An isoleucine on one helix of an archaeal KaiC-like domain-containing protein lay beneath much of the CDR2 loop of the nanobody studied here. All structures were predictions, and each outcome was decided by computation on the modelled interface, without any experiment.

Target sequence (possibly one domain of the protein): MSDELPSLPPLPSLPPRLHLAVAGSVGGTTMALQYARETILAGGRVIWAAEMMPDAGRFGQLFAEVDLIHSSRFHAMEIGTDMERGIGSVIEASKFLPGVELVVIDDWAPGPGKTSESSITAIGSLLEIENIDEGKFKVVLISKSYESPTAADSTIVRVHDRLEAMGCDTWLLSRFDERLDGRLLETPVGEIELGLGVRGFS

Starting nanobody: QVQLVETGGGLVQPGGSLKLSCAASGSVSSITAMGWYRQAPGKQRELVATMDTKGSIDSEDSVKGRFTISRDNAKNTVYLQMNSLKPEDTAVYYCNAHTGFPGFKDYWGQGTQVTVSS

In silico complex, binder last:
């Protein structure tokens, strides 16, 4: 049996239901991958659902020290434009695979258009999976945030009120204008200034 | 595409032994781990043992000392030697093959029944 790898990133602990809203290309996928790495190193399984898989270089950098037996706990699912069907498949996989502790839906509400009621209903079903309230099973939904067209400096988080009503905490990740690699993470309990580099957030 | 063919299941008395075999064919060069899972009626599927191509093993504590996983990498075949079988080991045993980056895909066999009955 190999020794456990160090896994102490500076990021805050995940809530059971997280909506991670990102303002532009600021590293939401990277942040979720860091949590996924922590999960597999601790012995859990991850289901990562996305239309497109993470960049090869970014994945290689974050998982460089992760051996093959641990990485076999990372399960990727390509989902198409039919989010309802995709989420349904994720729910089935989470019941089929033993010990799933983290589900990530990357870019769950693509584009600025209206999110369908069927997609929102499917997300609701995912958020009600057994054991999520006990912290054994966590869901991270990643979406892009947008600037309000009618209010300066206000940010629109897709489906915010509905997801909050379903028990999601909302985090907003944005650029910190003073540095090219600087990031600001806004959470319900405060703001965290982060740096984004080749090895992830610090 | 990977295809998995399991053999070796059957009926055995408590205390007996069985050896399961699973051969992978098709696009096998991307496989980084192969292993065995089991599912008893009315229960969730559980990991039995998995082994990566470098020989590292992950197995459930309840089967350690009784079950041994092994691989023949040249044949892309994984084996499960099951000794000291108990009625609690009764389940359908599924072979799994996992691919590495970029797909991280899972391939599953159709399963083979193992029944331990007194």
């Amino acid at each position: 049996m190999s020794d456990e790898l160090p896994s102490l990133p500076p990021l805050p602990s995940l809530p059971p239901r997280l909506h991670l809203a990102v303002a532009g290309s600021v590293g939401g996928t990277t942040m979720a991958l860091q949590y996924a790495r922590e999960t597999i190193l601790a012995g859990g399984r991850v289901i990562w659902a996305a239309e497109m898989m993470p960049d090869a270089g970014r994945f290689g950098q974050l998982f460089a020290e992760v051996d093959l037996i641990h990485s076999s706990r990372f399960h990727a699912m390509e989902i198409g434009t039919d989010m309802e069907r995709g989420i349904g498949s994720v729910i089935e996989a989470s019941k089929f695979l033993p010990g799933v502790e983290l589900v990530v839906i990357d870019d769950w509400a693509p584009g600025p258009g209206k999110t369908s009621e069927s997609s929102i209903t499917a997300i609701g079903s995912l958020l009600e999976i057994e054991n999520i309230d006990e912290g054994k099973f966590k869901v991270v939904l990643i979406s892009k945030s947008y600037e309000s067209p009618t209010a300066a400096d206000s940010t629109i988080v897709r489906v915010h009120d509905r997801l909050e009503a379903m028990g999601c905490d909302t985090w907003l990740l944005s650029r910190f204008d003073e540095r090219l690699d600087g990031r600001l993470l806004e959470t319900p309990v405060g703001e965290i200034e982060l740096g984004l580099g080749v090895r992830g957030f610090s | 595409q990977v295809q998995l063919v399991e053999t070796g299941g059957g009926l055995v008395q408590p205390g007996g032994s069985l050896k399961l075999s699973c051969a992978a064919s098709g696009s096998v060069s991307s496989i980084t781990a192969m292993g065995w899972y089991r599912q008893a009626p009315g229960k969730q599927r559980e990991l039995v043992a998995t082994m990566d191509t470098k020989g590292s093993i992950d197995s459930e504590d309840s089967v350690k000392g009784r079950f041994t996983i092994s691989r023949d990498n040249a044949k892309n075949t994984v084996y499960l030697q099951m000794n000291s079988l108990k009625p609690e080991d009764t389940a359908v045993y599924y072979c799994n093959a996992h691919t590495g980056f970029p797909g991280f895909k899972d391939y599953w066999g159709q399963g083979t029944q193992v029944t331990v009955s007194s």

Numbering is sequential along each chain and follows no antibody scheme. That isoleucine, I69, lay in a helical stretch with L68, S71, S72 and R73, followed by a strand carrying F74, H75 and A76. CDR3 reached this strand and the target's helical A56 and F59, while the framework met the target's R45, F96 and P98. Each round mutated the reference, the best nanobody so far, which was initially the starting sequence.

## Round 1: positions 58 and 106

D to R at position 58 and D to P at position 106 gave a large predicted loss. The binder's D58 had formed a salt bridge with the target's R73, and its D106 a hydrogen bond with the target's H75. The variant could not be placed reliably, perhaps because arginine would repel R73 and proline would constrain CDR3.

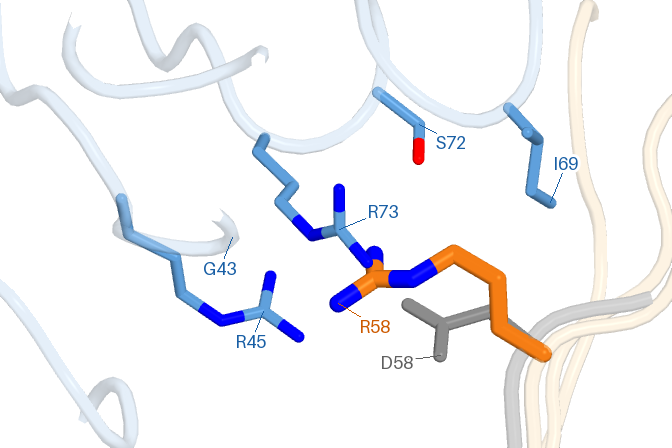
D to R at position 58, overlaid on the reference pose near target I69 and R73, with the old side chain gray, the new orange and target residues blue. Each close-up shows one of several predicted models, with close polar atoms joined by dashes; the description keeps to bonds found in a majority of the models.

## Round 2: positions 32 and 104

T to F at position 32 with F to N at position 104 was predicted to bind more weakly. In CDR1, F32 extended the contact with target L68 to S71 and S72. In CDR3, N104 still touched F74 and kept the backbone hydrogen bond to A76, but lost side-chain packing against F59 and A76. A polar amide probably suited this hydrophobic patch poorly.

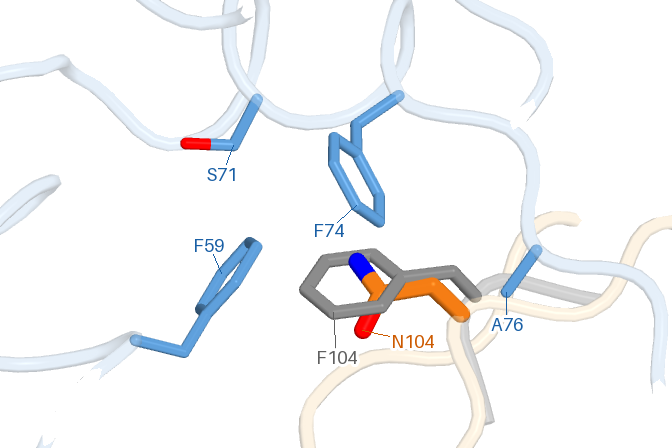
F to N at position 104, with target F59, F74 and A76.

## Round 3: positions 32 and 101

With T to L at position 32 and F to I at position 101, predicted binding was far weaker. T32 had rested on target L68, and the CDR3 ring of F101 on A56 and F59. No dependable pose emerged, though both replacements were hydrophobic, suggesting that shape mattered too.

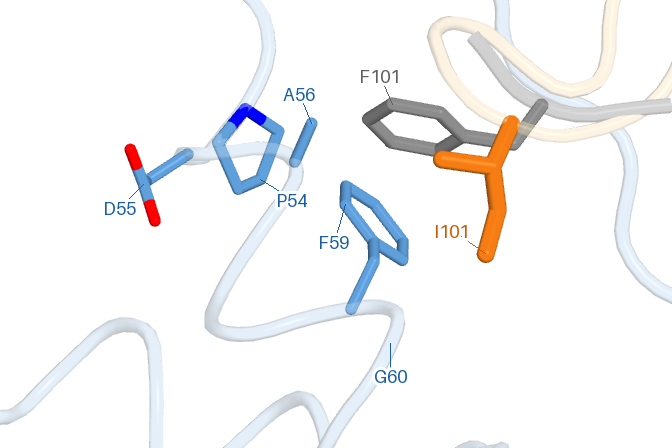
F to I at position 101, with target A56 and F59.

## Round 4: positions 98 and 104

H to T at position 98 and F to M at position 104 were predicted to be strongly deleterious. In CDR3, H98 had touched target S72 and hydrogen-bonded to the F74 backbone, while F104 covered F59, F74 and A76. The new complex was uncertain; threonine may have been too short to replace histidine.

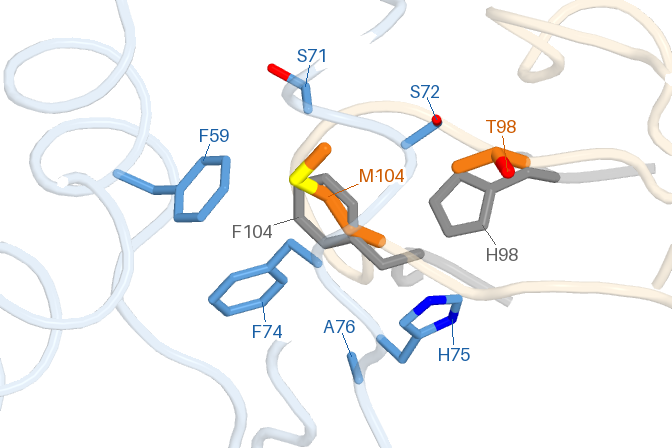
H to T at position 98 and F to M at position 104, with target F59, S72 and F74.

## Round 5: positions 58 and 101

A large predicted loss followed D to N at position 58 and F to L at position 101. Asparagine removed the charge facing target R73, and leucine the ring against A56 and F59. Without a trustworthy pose, the two effects could not be separated.

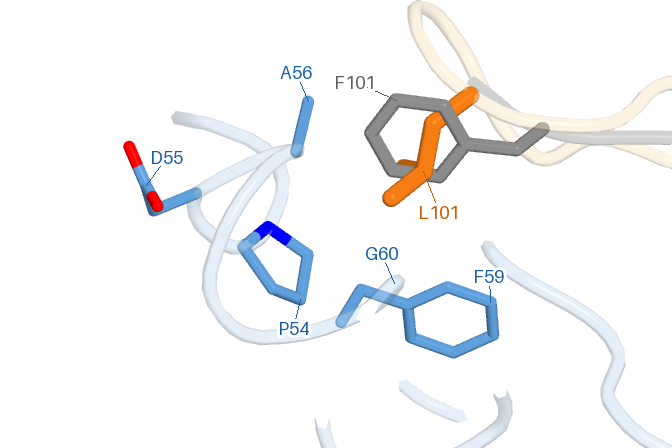
F to L at position 101, with target A56 and F59.

## Round 6: positions 52 and 106

D to S at position 52 plus D to Y at position 106 was predicted to be very harmful. In CDR2, D52 had lain against target L68 and I69, hydrogen-bonding to the I69 backbone. The arrangement became unreliable, possibly because serine fell short or tyrosine crowded H75.

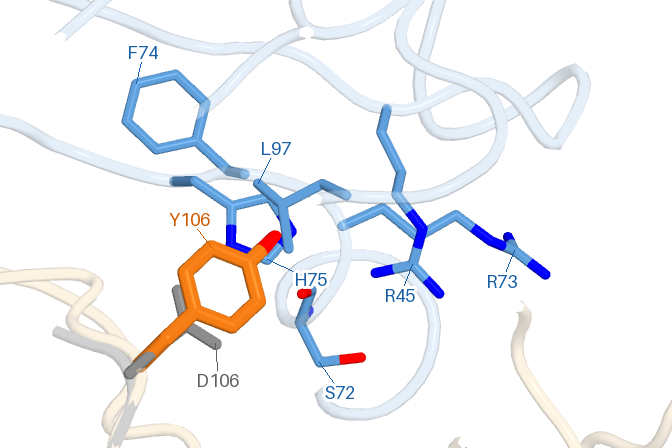
D to Y at position 106, overlaid on the reference pose near target H75 and L97.

## Round 7: positions 58 and 104

The variant carrying D to I at position 58 and F to W at position 104 was predicted to bind much more weakly. Its placement was doubtful. Isoleucine could not pair with target R73, and tryptophan may have been too large between F59 and F74.

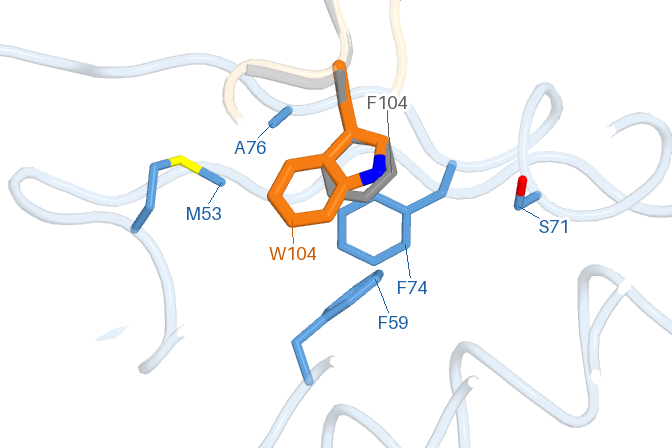
F to W at position 104, with target F59, F74 and A76.

## Round 8: positions 101 and 106

F to D at position 101 and D to S at position 106 weakened predicted binding sharply. The model settled on no clear complex. Serine shortened the partner of target H75, while aspartate put a charge where a ring had covered A56 and F59, a likely costly exchange.

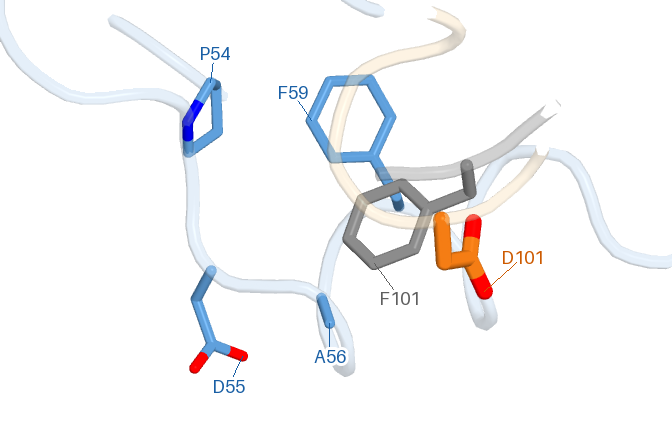
F to D at position 101, with target A56 and F59.

## Round 9: positions 53 and 58

T to P at position 53 with D to G at position 58 was predicted to be highly deleterious. T53 had only grazed target L68, whereas D58 had engaged I69 and R73. No firm pose resulted: glycine removed the salt-bridging group, and either mutation could have reshaped CDR2.

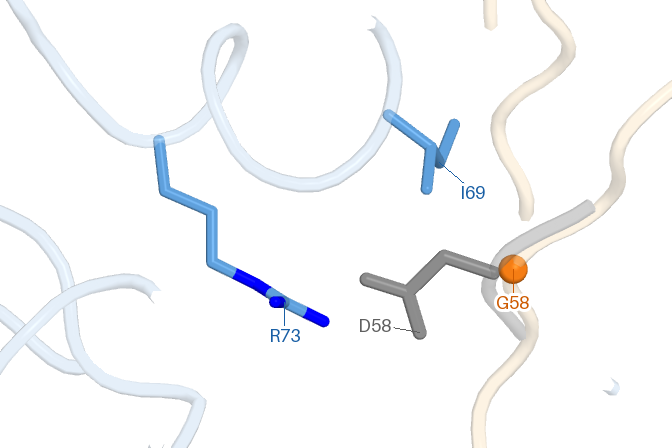
D to G at position 58, overlaid on the reference pose near target I69 and R73.

## Round 10: positions 56 and 104

For S to W at position 56 and F to Y at position 104, the predicted loss was large. The small S56 of CDR2 had touched target I69. The complex was poorly defined, perhaps from crowding there or from burying a hydroxyl near F59 and F74.

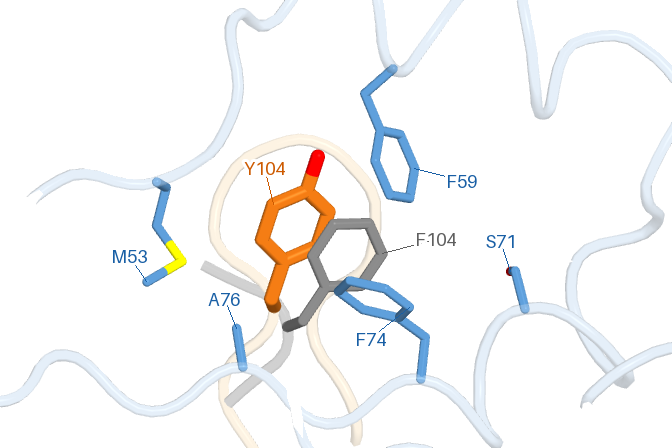
F to Y at position 104, with target F59, F74 and A76.

## Round 11: positions 104 and 106

F to L at position 104 and D to Y at position 106 were together predicted to be very harmful. Leucine preserved hydrophobic character opposite target F59 and F74, but tyrosine again replaced the partner of H75. The uncertain structure left the cause open, although Y106 was shared with round 6.

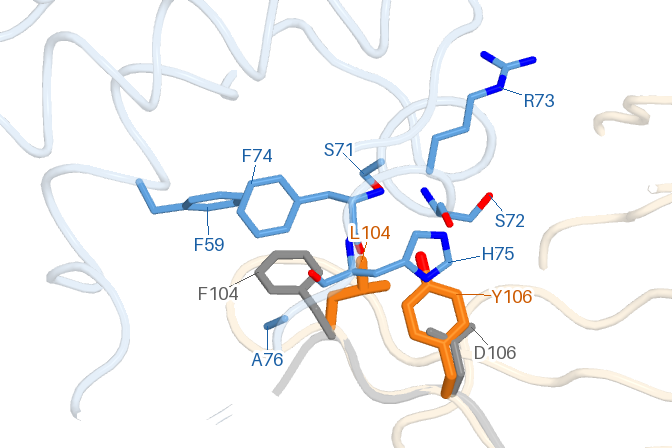
F to L at position 104 and D to Y at position 106, overlaid on the reference pose near target F59, F74 and H75.

## Round 12: positions 56 and 106

Predicted binding was much weaker after S to T at position 56 and D to E at position 106. These conservative mutations, facing target I69 and H75 respectively, left no credible pose. The earlier contacts did not explain so large an effect.

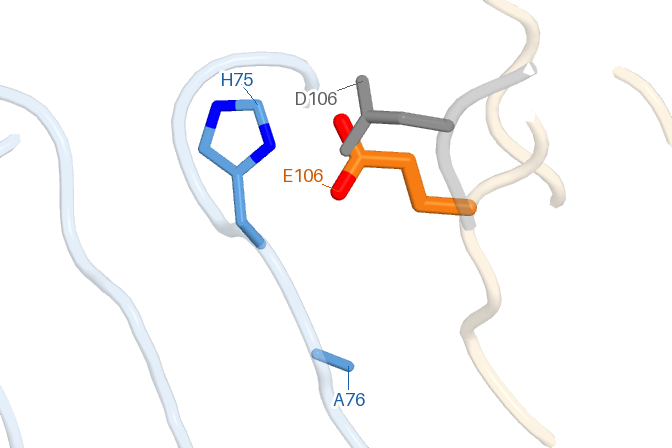
D to E at position 106, with target H75 and A76.

## Round 13: positions 56 and 104

S to Y at position 56 with F to Y at position 104 produced a severe predicted loss. As in round 10, the placement was unreliable. Both variants combined a bulky ring beside target I69 with a hydroxyl near F59, so neither feature could be singled out.

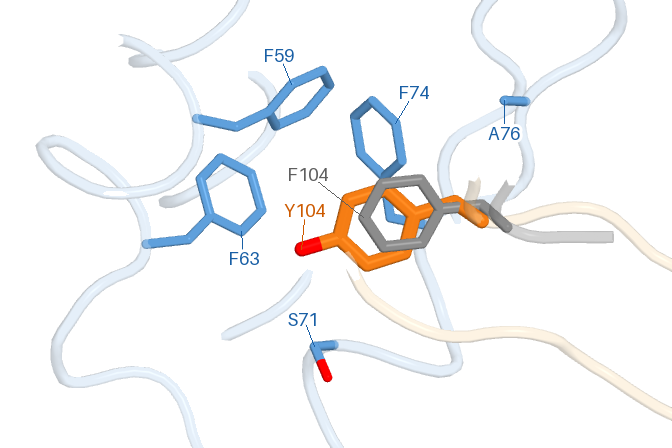
F to Y at position 104, with target F59, F63 and F74.

## Round 14: positions 32 and 104

T to I at position 32 and F to L at position 104 gave a predicted gain, and the variant became the reference. I32 kept target L68 and added S71 and S72. L104 retained the packing against F59, F74 and A76 and the backbone bond to A76, while the binder's H98 and D106 gained packing against H75. An aromatic ring was thus dispensable at 104, which pointed toward Y106 as the problem in round 11.

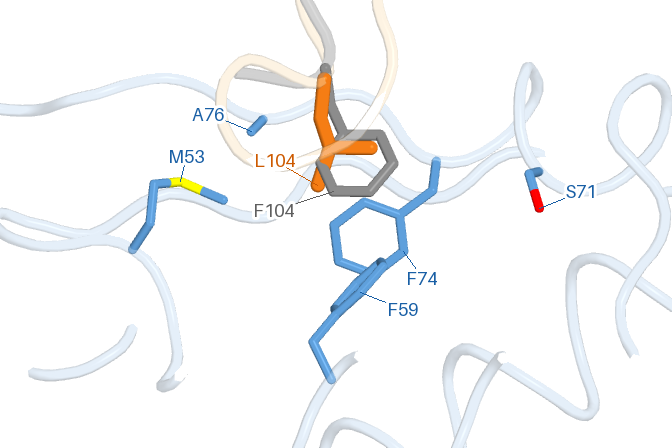
F to L at position 104, with target F59, F74 and A76.

## Round 15: positions 51 and 106

M to I at position 51 with D to S at position 106 was predicted to be beneficial, and both were carried forward. Like methionine, I51 in CDR2 only brushed target I69. S106 gave up the hydrogen bond and nearly all contact with H75, and the framework's W108 lost contact with target L97. The contacts did not account for the gain, but the tolerance of S106 implicated D101 in round 8.

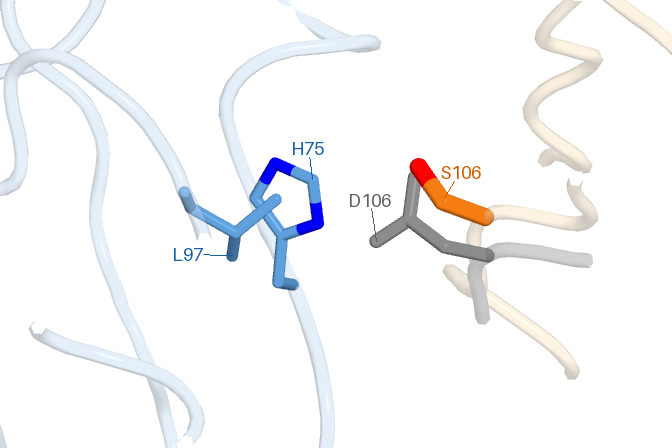
D to S at position 106, with target H75 and L97.

## Round 16: positions 56 and 101

With S to V at position 56 and F to Y at position 101, the nanobody was predicted to bind more tightly and became the reference. Valine rested against target I69, which serine by then scarcely reached. Y101 stayed on A56 and F59 and added hydrogen bonds to the backbone of P54 and A56. Both the nonpolar contact and the hydroxyl plausibly helped.

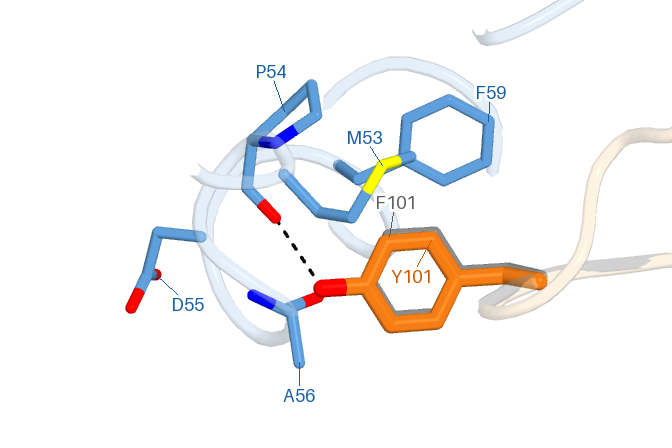
F to Y at position 101, with target P54, A56 and F59.

## Round 17: positions 52 and 104

D to Y at position 52 and L to M at position 104 were predicted to be strongly deleterious. No convincing complex formed in the model. Tyrosine may have disrupted the aspartate's bond to the target I69 backbone, and flexible methionine may have fitted F59 and F74 less well.

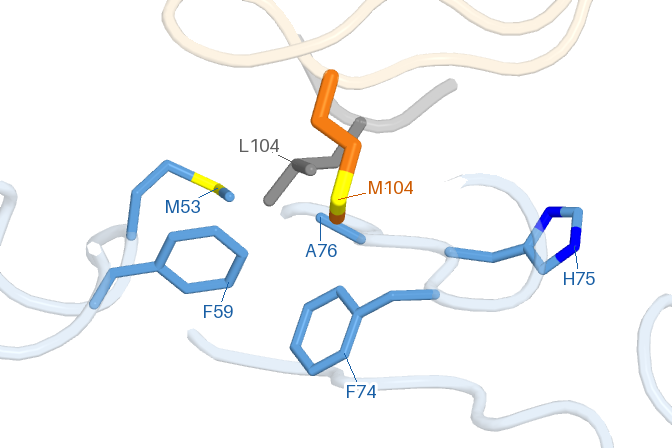
L to M at position 104, overlaid on the reference pose near target F59, F74 and A76.

## Round 18: positions 33 and 101

A to G at position 33 with Y to F at position 101 brought a large predicted loss. A33 had only skimmed target S72, and phenylalanine lacked the hydroxyl for bonding to P54 and A56. Since F101 had served in earlier references, the ill-defined pose may also have reflected glycine loosening CDR1.

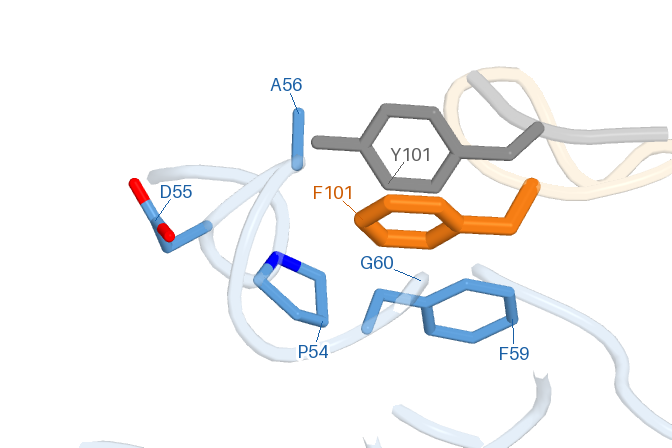
Y to F at position 101, with target P54, A56 and F59.

## The final design and the target's preferences

The round 16 variant was best overall, with a confidently modelled interface and far stronger predicted binding than the start. It carried I32, I51, V56, Y101, L104 and S106.

Final nanobody: QVQLVETGGGLVQPGGSLKLSCAASGSVSSIIAMGWYRQAPGKQRELVATIDTKGVIDSEDSVKGRFTISRDNAKNTVYLQMNSLKPEDTAVYYCNAHTGYPGLKSYWGQGTQVTVSS

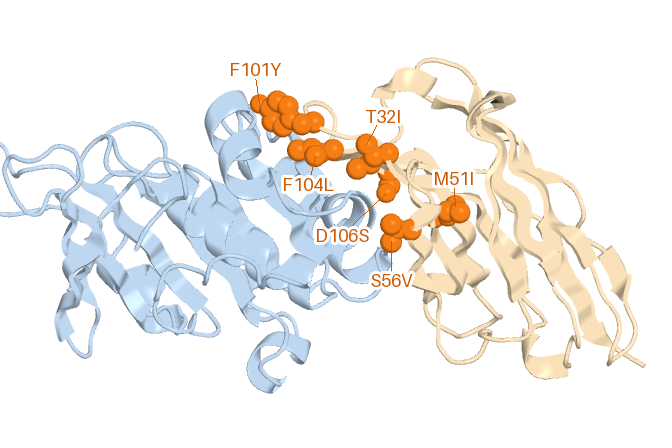
The final complex, with the target pale blue, the binder pale orange and side chains differing from the start as orange spheres.

Because mutations always came in pairs, single-position preferences remained inferences. Along the target's L68 to S72 stretch, the predictions favored compact, branched hydrophobic residues, I32 and V56, alongside D52 bonded to the I69 backbone and D58 paired with R73. In CDR3 they favored H98 against S72, F74 and H75, an aromatic residue at 101, preferably tyrosine, over A56 and F59, and leucine at 104 against F59, F74 and A76. Serine sufficed at 106. The framework's Y37, R45 and W108, never varied, covered the target's R45, F96 and P98.

The predictions disfavored every variant that replaced D52, D58 or H98, removed the ring at 101, placed an aromatic residue at 56 or 106, or put a polar, larger or more flexible side chain at 104.